A binder for this site must suit a mostly helical surface on which aromatic and aliphatic side chains lie among lysines and glutamates. The chemical problem is to cover the nonpolar groups while accommodating the charges beside them. The target is a STAS domain-containing protein from an unclassified Helicobacter.

Target sequence: MKITISEAEKNQPFLAIEGKIKTYEDFLEFKNSIEVVLEKNKNKSALFLFFIDTYPINSYAIGYLMKLKENDGIDLQLYTNNMKTLNLFKYLELDKKFQIIIKQTKDR

Starting minibinder, 93 residues: DEDEEEDTSDEGVRRYVRRMRRRVARVARQAKRSAAKRRELFRLYRRAHRRVQRAFIGRHARRYAKLEVRAADLLNQVLSDEELQRLEDEAAQ

In silico complex, binder last:
């Protein structure tokens, strides 16, 4: 799993996650990366996550996303290029809780 | 950590999940003040996870997976990273 931290336009916090979130260790890396970004962006309530071929995603990671929204009030905006990832989110009815957008990555 | 015998009928699965969602919510409220209840919440998460692992793709797996995700949500709310790591380490023995 590879995580790239960047900024979108207007310095919006953005993480690109490439690959599986399968193990507990994958989850911890995912969570810790988000915690770093949130600490650096305390005055912003939005967080952009782009899941690039991120399948599977374990229940710890999905539970953490729900906690960020429901407990911490973070406005998560979820993007993925992968239909398996989108289908997982729909399977778990996360599209009823989060804005989820398909975004193509040309050439991949 | 004992789970009841599985009733694989549609109604059996629905009853189990409804009951376990209520139990998970109750235990999570108690876990804010009780280490024993935090351990129970973790055990309930692990129980749901085992049912997901045994289930094949279909509506039964979906119902168990939603229970598992709810339990994971509550674990993230009430356990510190250190406490969750300790419980994961103990479960891996």
């Amino acid at each position: 799993m590879k995580i790239t931290i960047s900024e979108a336009e207007k310095n919006q916090p953005f993480l690109a996650i490439e690959g599986k979130i399968k193990t507990y260790e994958d989850f911890l890396e995912f969570k810790n990366s988000i915690e770093v970004v949130l600490e650096k962006n305390k005055n912003k309530s939005a967080l952009f996550l782009f899941f690039i071929d991120t399948y599977p995603i374990n229940s710890y990671a999905i539970g953490y996303l729900m906690k960020l929204k429901e407990n911490d009030g973070i406005d998560l905006q979820l993007y993925t290029n992968n239909m398996k990832t989108l289908n997982l989110f729909k399977y778990l009815e996360l599209d009823k809780k989060f804005q989820i957008i398909i975004k193509q990555t040309k050439d991949r | 950590d004992e789970d009841e015998e599985e009733d694989t009928s549609d109604e059996g699965v629905r009853r189990y999940v409804r009951r376990m969602r209520r139990r998970v919510a109750r235990v999570a409220r108690q876990a804010k003040r009780s280490a024993a209840k935090r351990r129970e919440l973790f055990r309930l998460y692990r129980r749901a996870h085992r049912r997901v692992q045994r289930a094949f793709i279909g509506r039964h797996a979906r119902r168990y997976a939603k229970l598992e995700v709810r339990a994971a949500d509550l674990l993230n709310q009430v356990l510190s990273d250190e406490e969750l790591q300790r419980l994961e380490d103990e479960a891996a023995q």

Each step makes one or more swaps in the incumbent, the best design so far. All structures and outcomes are computed, and none is a laboratory measurement.

## Step 1: positions 68 and 85

With E to D at position 68 and Q to F at position 85, predicted affinity falls far below that of the incumbent. Binder E68 originally hydrogen-bonds to target S59, and binder Q85 rests against target Y24. The variant cannot be placed reliably. A shorter acid may fail to reach the serine, but the two effects cannot be separated.

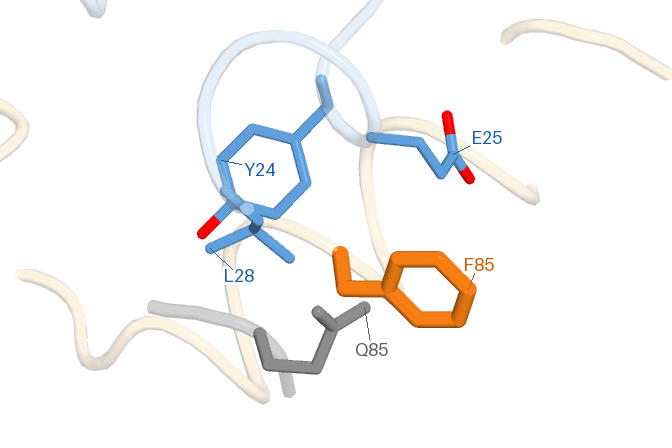
Q to F at position 85 near target Y24, E25 and L28, with the old side chain gray, the new one orange and target residues blue. Only one of the repeated predictions is pictured each time, with dashes for its possible hydrogen bonds; a bond that most other predictions lack is treated as absent in the text.

## Step 2: position 68

In terms of predicted binding, E to M at position 68 is a large setback. Methionine has similar reach but lacks the carboxylate that bonds to target S59, and the binding geometry becomes uncertain. Length alone is apparently insufficient here.

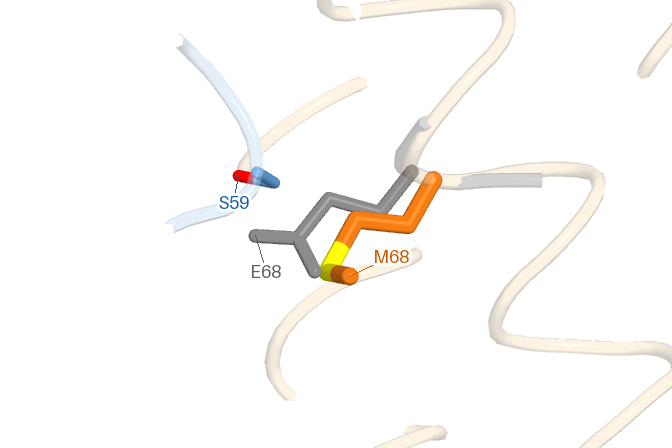
E to M at position 68, beside target S59.

## Step 3: position 81

The computed outcome for D to K at position 81 is a heavy loss against the incumbent. Binder D81, in helix 4, forms a salt bridge with target K31. No dependable complex emerges with lysine, plausibly because attraction turns into repulsion.

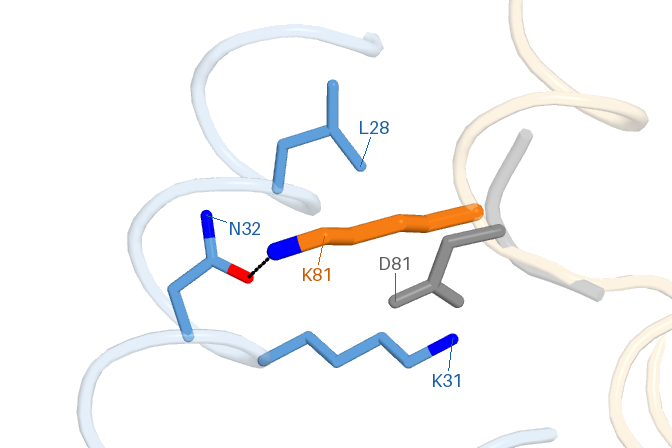
D to K at position 81, with target L28, K31 and N32.

## Step 4: positions 45 and 81

For Y to I at position 45 with D to E at position 81, modelled affinity drops sharply. Binder Y45, in helix 2, hydrogen-bonds to target S59 and lies against target Y60. Isoleucine has neither hydroxyl nor ring, while glutamate keeps the charge facing target K31 but extends it. The variant's placement is unresolved, and either swap could be responsible.

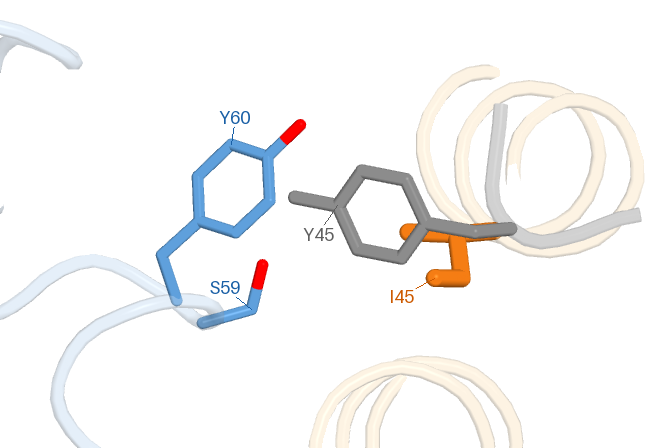
Y to I at position 45, overlaid on the earlier pose, with target S59 and Y60.

## Step 5: position 62

In predicted binding, R to E at position 62 is a major retreat from the incumbent. Binder R62, in helix 3, meets target Y91 through packing and a backbone hydrogen bond, and pairs with target E93. The variant has no well-defined position, perhaps because the new acid repels that glutamate.

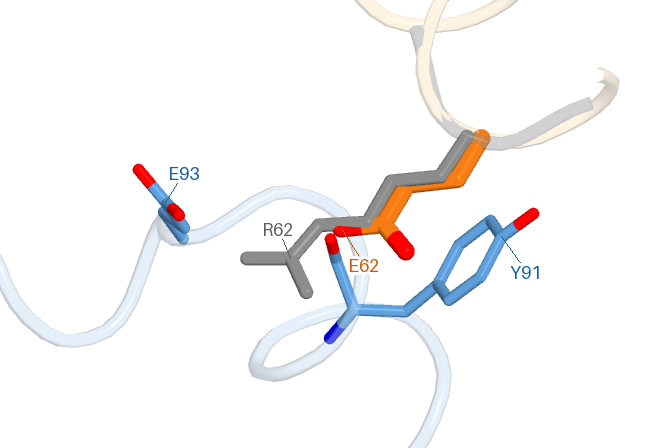
R to E at position 62, overlaid on the earlier pose, with target Y91 and E93.

## Step 6: positions 70 and 72

The computed result of R to I at position 70 with A to E at position 72 is a large loss. Binder R70 forms a salt bridge with target E70, while binder A72 only grazes target S59, Y60 and G63. Losing the ion pair or crowding an acid into a small space could each explain why the variant finds no convincing fit.

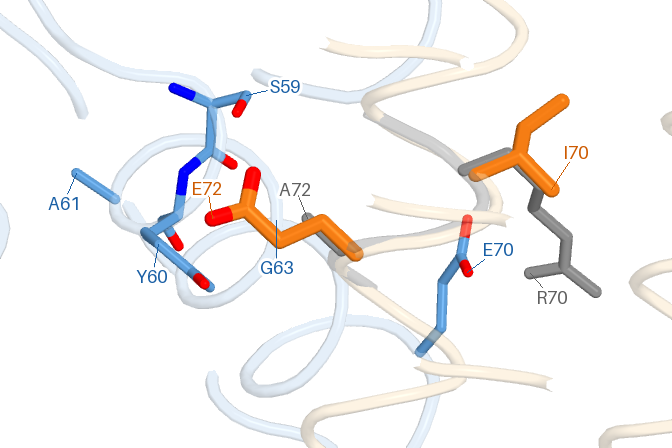
A to E at position 72 and R to I at position 70, overlaid on the earlier pose, with target S59, Y60, A61, G63 and E70.

## Step 7: position 81

With D to A at position 81, expected affinity falls steeply. Alanine removes the salt bridge to target K31 without adding a positive charge, yet the complex again becomes uncertain. This suggests that the acid itself matters, beyond any repulsion in step 3.

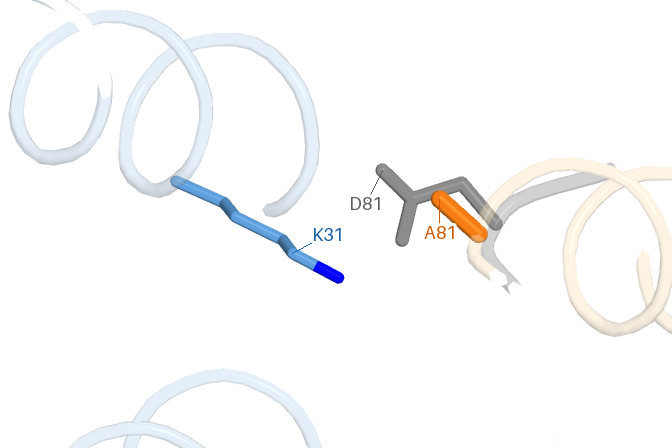
D to A at position 81, overlaid on the earlier pose, with target K31.

## Step 8: positions 62 and 75

For modelled binding, R to L at position 62 with L to V at position 75 is a severe setback. Leucine cannot reproduce the ion pair between binder R62 and target E93, and valine shortens a side chain that brushes target Y60. With the swaps combined and no trustworthy structure, the cause remains open.

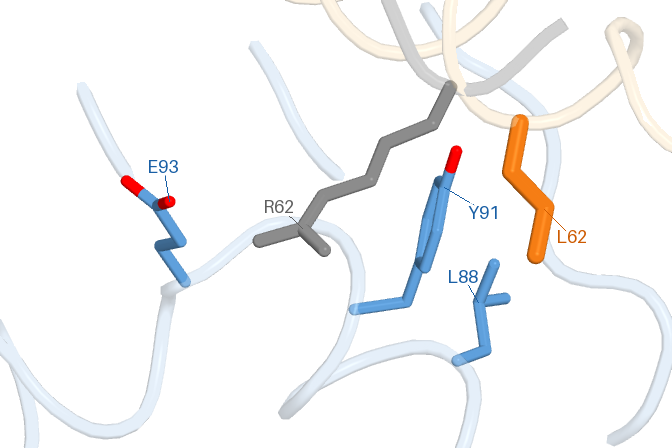
R to L at position 62, with target L88, Y91 and E93.

## Step 9: positions 77 and 88

The predicted outcome for Q to N at position 77 with E to K at position 88 is a heavy loss. Binder Q77 lies against target K67 and N71. Binder E88 contacts target Y24 and Y60, hydrogen-bonding to the latter. Both the shorter amide and the reversed charge could disturb these contacts, though the variant's arrangement is too uncertain to show how.

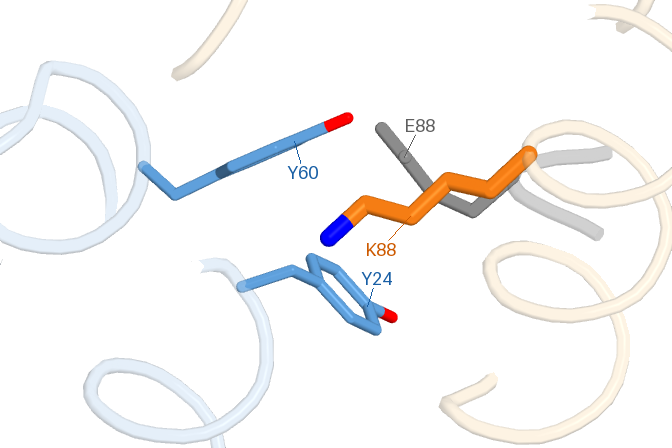
E to K at position 88, overlaid on the earlier pose, with target Y24 and Y60.

## Step 10: position 77

For Q to G at position 77, computed affinity falls far below the incumbent's. Glycine offers no side chain to target K67 and N71 and may also loosen binder helix 3. Either effect could account for the lack of a clear binding mode.

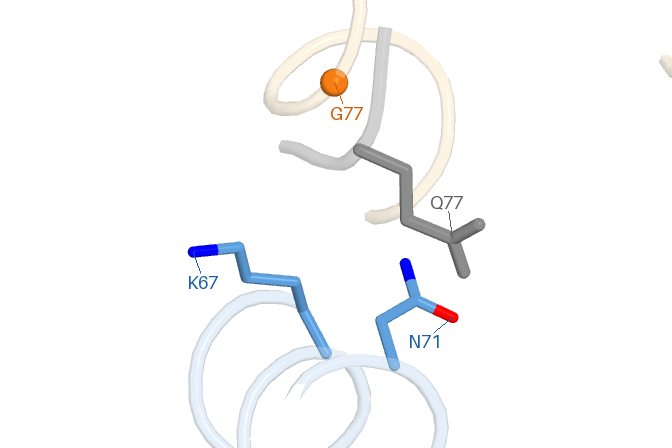
Q to G at position 77, with target K67 and N71.

## Step 11: position 45

In terms of predicted binding, Y to E at position 45 is a large move backward. Glutamate could in principle hydrogen-bond to target S59, but it has no ring to set against target Y60. The variant is not reliably docked, which, together with step 4, suggests a preference for tyrosine.

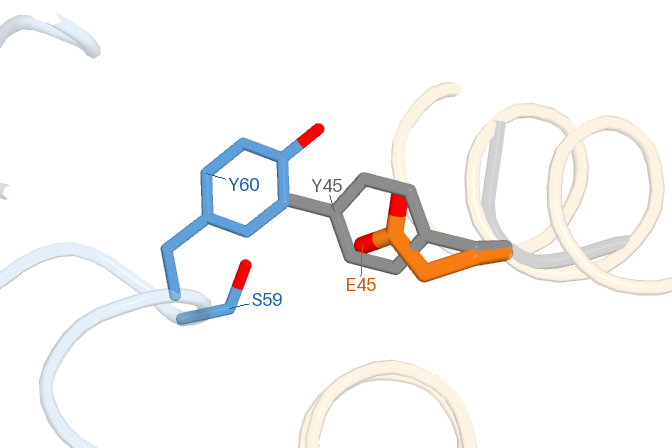
Y to E at position 45, overlaid on the earlier pose, with target S59 and Y60.

## Step 12: position 88

The modelled outcome for E to K at position 88 alone is a large loss. Lysine cannot accept a hydrogen bond from target Y60 as glutamate can, a possible reason that no credible complex forms. This swap suffices for a loss like that of step 9, so the effect of asparagine at binder position 77 remains unknown. The starting design is still the incumbent.

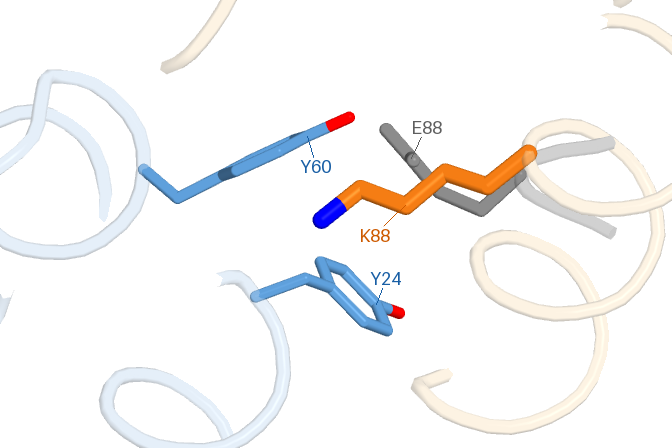
E to K at position 88, overlaid on the earlier pose, with target Y24 and Y60.

## Step 13: position 73

With D to Y at position 73, predicted affinity rises greatly. Binder D73, in helix 3, touches target G63 and M66 but holds its negative charge near target E70. Tyrosine keeps that packing and extends it to target K67 and E70. Nearby, binder A72 settles against target S59, and binder Q77 gains a hydrogen bond to target N71 while leaving target K67.

The gain probably reflects both relief of charge repulsion and a broad ring covering the surface that a glycine leaves open. This variant becomes the incumbent.

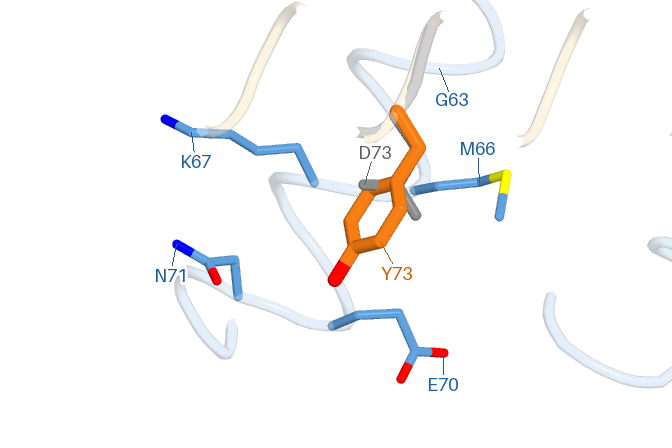
D to Y at position 73, with target G63, M66, K67, E70 and N71.

## Step 14: positions 58 and 76

In computed binding, G to I at position 58 with N to H at position 76 is an improvement over the incumbent. Binder G58 only skims target Y91, and isoleucine makes no lasting target contact. Binder N76 lies against target Y64 and K67 and hydrogen-bonds to the backbone of target Y60. Histidine retains these interactions, adding contact with target F27 and G63 and a hydrogen bond to the backbone of target Y64.

Elsewhere, binder V69 reaches target L92 and binder Y73 hydrogen-bonds to target N71, while binder R62 loses its backbone hydrogen bonding with target Y91 and its salt bridge to target E93. The polar histidine ring is a plausible contributor, but neither swap is tested alone. Both are carried forward.

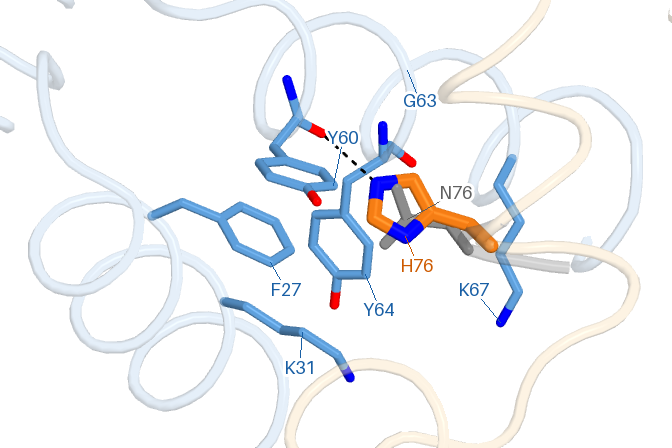
N to H at position 76, with target F27, K31, Y60, G63, Y64 and K67.

## Step 15: position 73

The predicted outcome for Y to W at position 73 is a wash. Tryptophan preserves the packing against target M66, K67 and E70 and the hydrogen bond to target N71, but gives up target G63. The larger ring appears tolerated without benefit, and the incumbent keeps tyrosine.

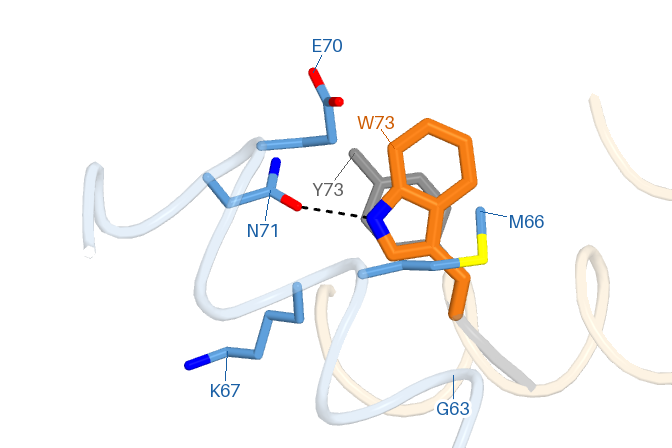
Y to W at position 73, with target G63, M66, K67, E70 and N71.

## Step 16: positions 65 and 68

For A to P at position 65 with E to Y at position 68, expected affinity falls sharply. Binder A65 lightly touches target Y91 and L92, and proline there may distort helix 3. Tyrosine replaces the carboxylate that bonds to target S59. The variant cannot be positioned with any certainty, and neither swap is isolated or retained.

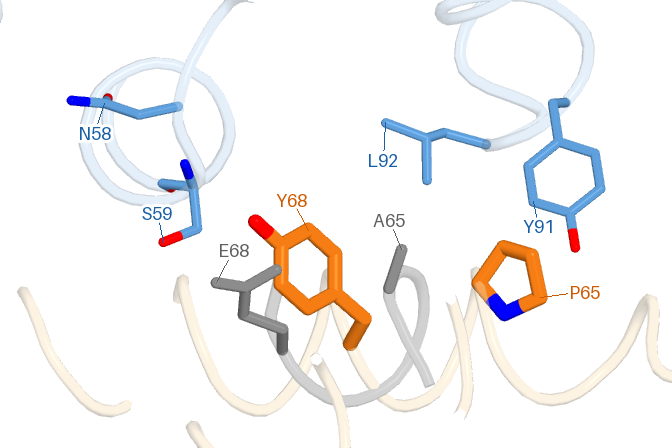
E to Y at position 68 and A to P at position 65, with target N58, S59, Y91 and L92.

## The resulting design

The best design is that of step 14, predicted to bind far better than the start. It carries G to I at position 58, D to Y at position 73 and N to H at position 76.

Final sequence: DEDEEEDTSDEGVRRYVRRMRRRVARVARQAKRSAAKRRELFRLYRRAHRRVQRAFIIRHARRYAKLEVRAAYLLHQVLSDEELQRLEDEAAQ

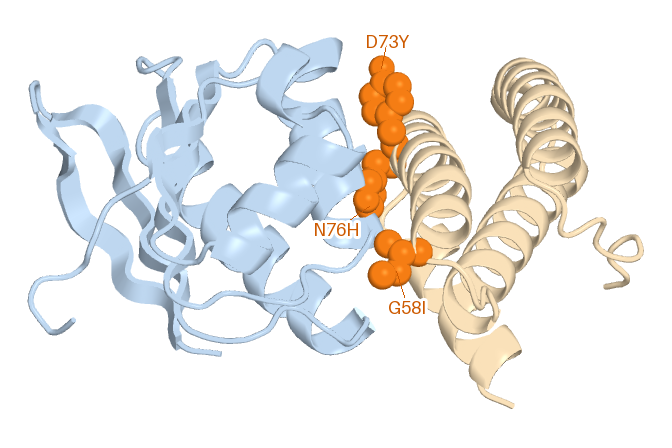
The whole final complex, with the target pale blue, the binder pale orange and side chains that differ from the start as orange spheres.

The predictions favor an aromatic side chain, tyrosine or tryptophan, at binder position 73, spread over target M66, K67 and E70. They also favor histidine at 76, which combines packing with hydrogen bonds to the target backbone, although its support comes only in company with isoleucine at 58. Binder V69, A72 and L84 supply further nonpolar contact, but their individual contributions are untested.

Around this center, the predictions favor keeping binder Y45 and E68 at target S59, binder Q77 at target N71, binder D81 opposite target K31, and binder E88 at target Y60. Arginine remains the supported choice at binder position 62, although binder K66 provides the final salt bridge to target E93. They disfavor an acid at binder positions 45, 62 or 73, loss of the acid at 68, 81 or 88, glycine at 77 and, less certainly, proline within helix 3.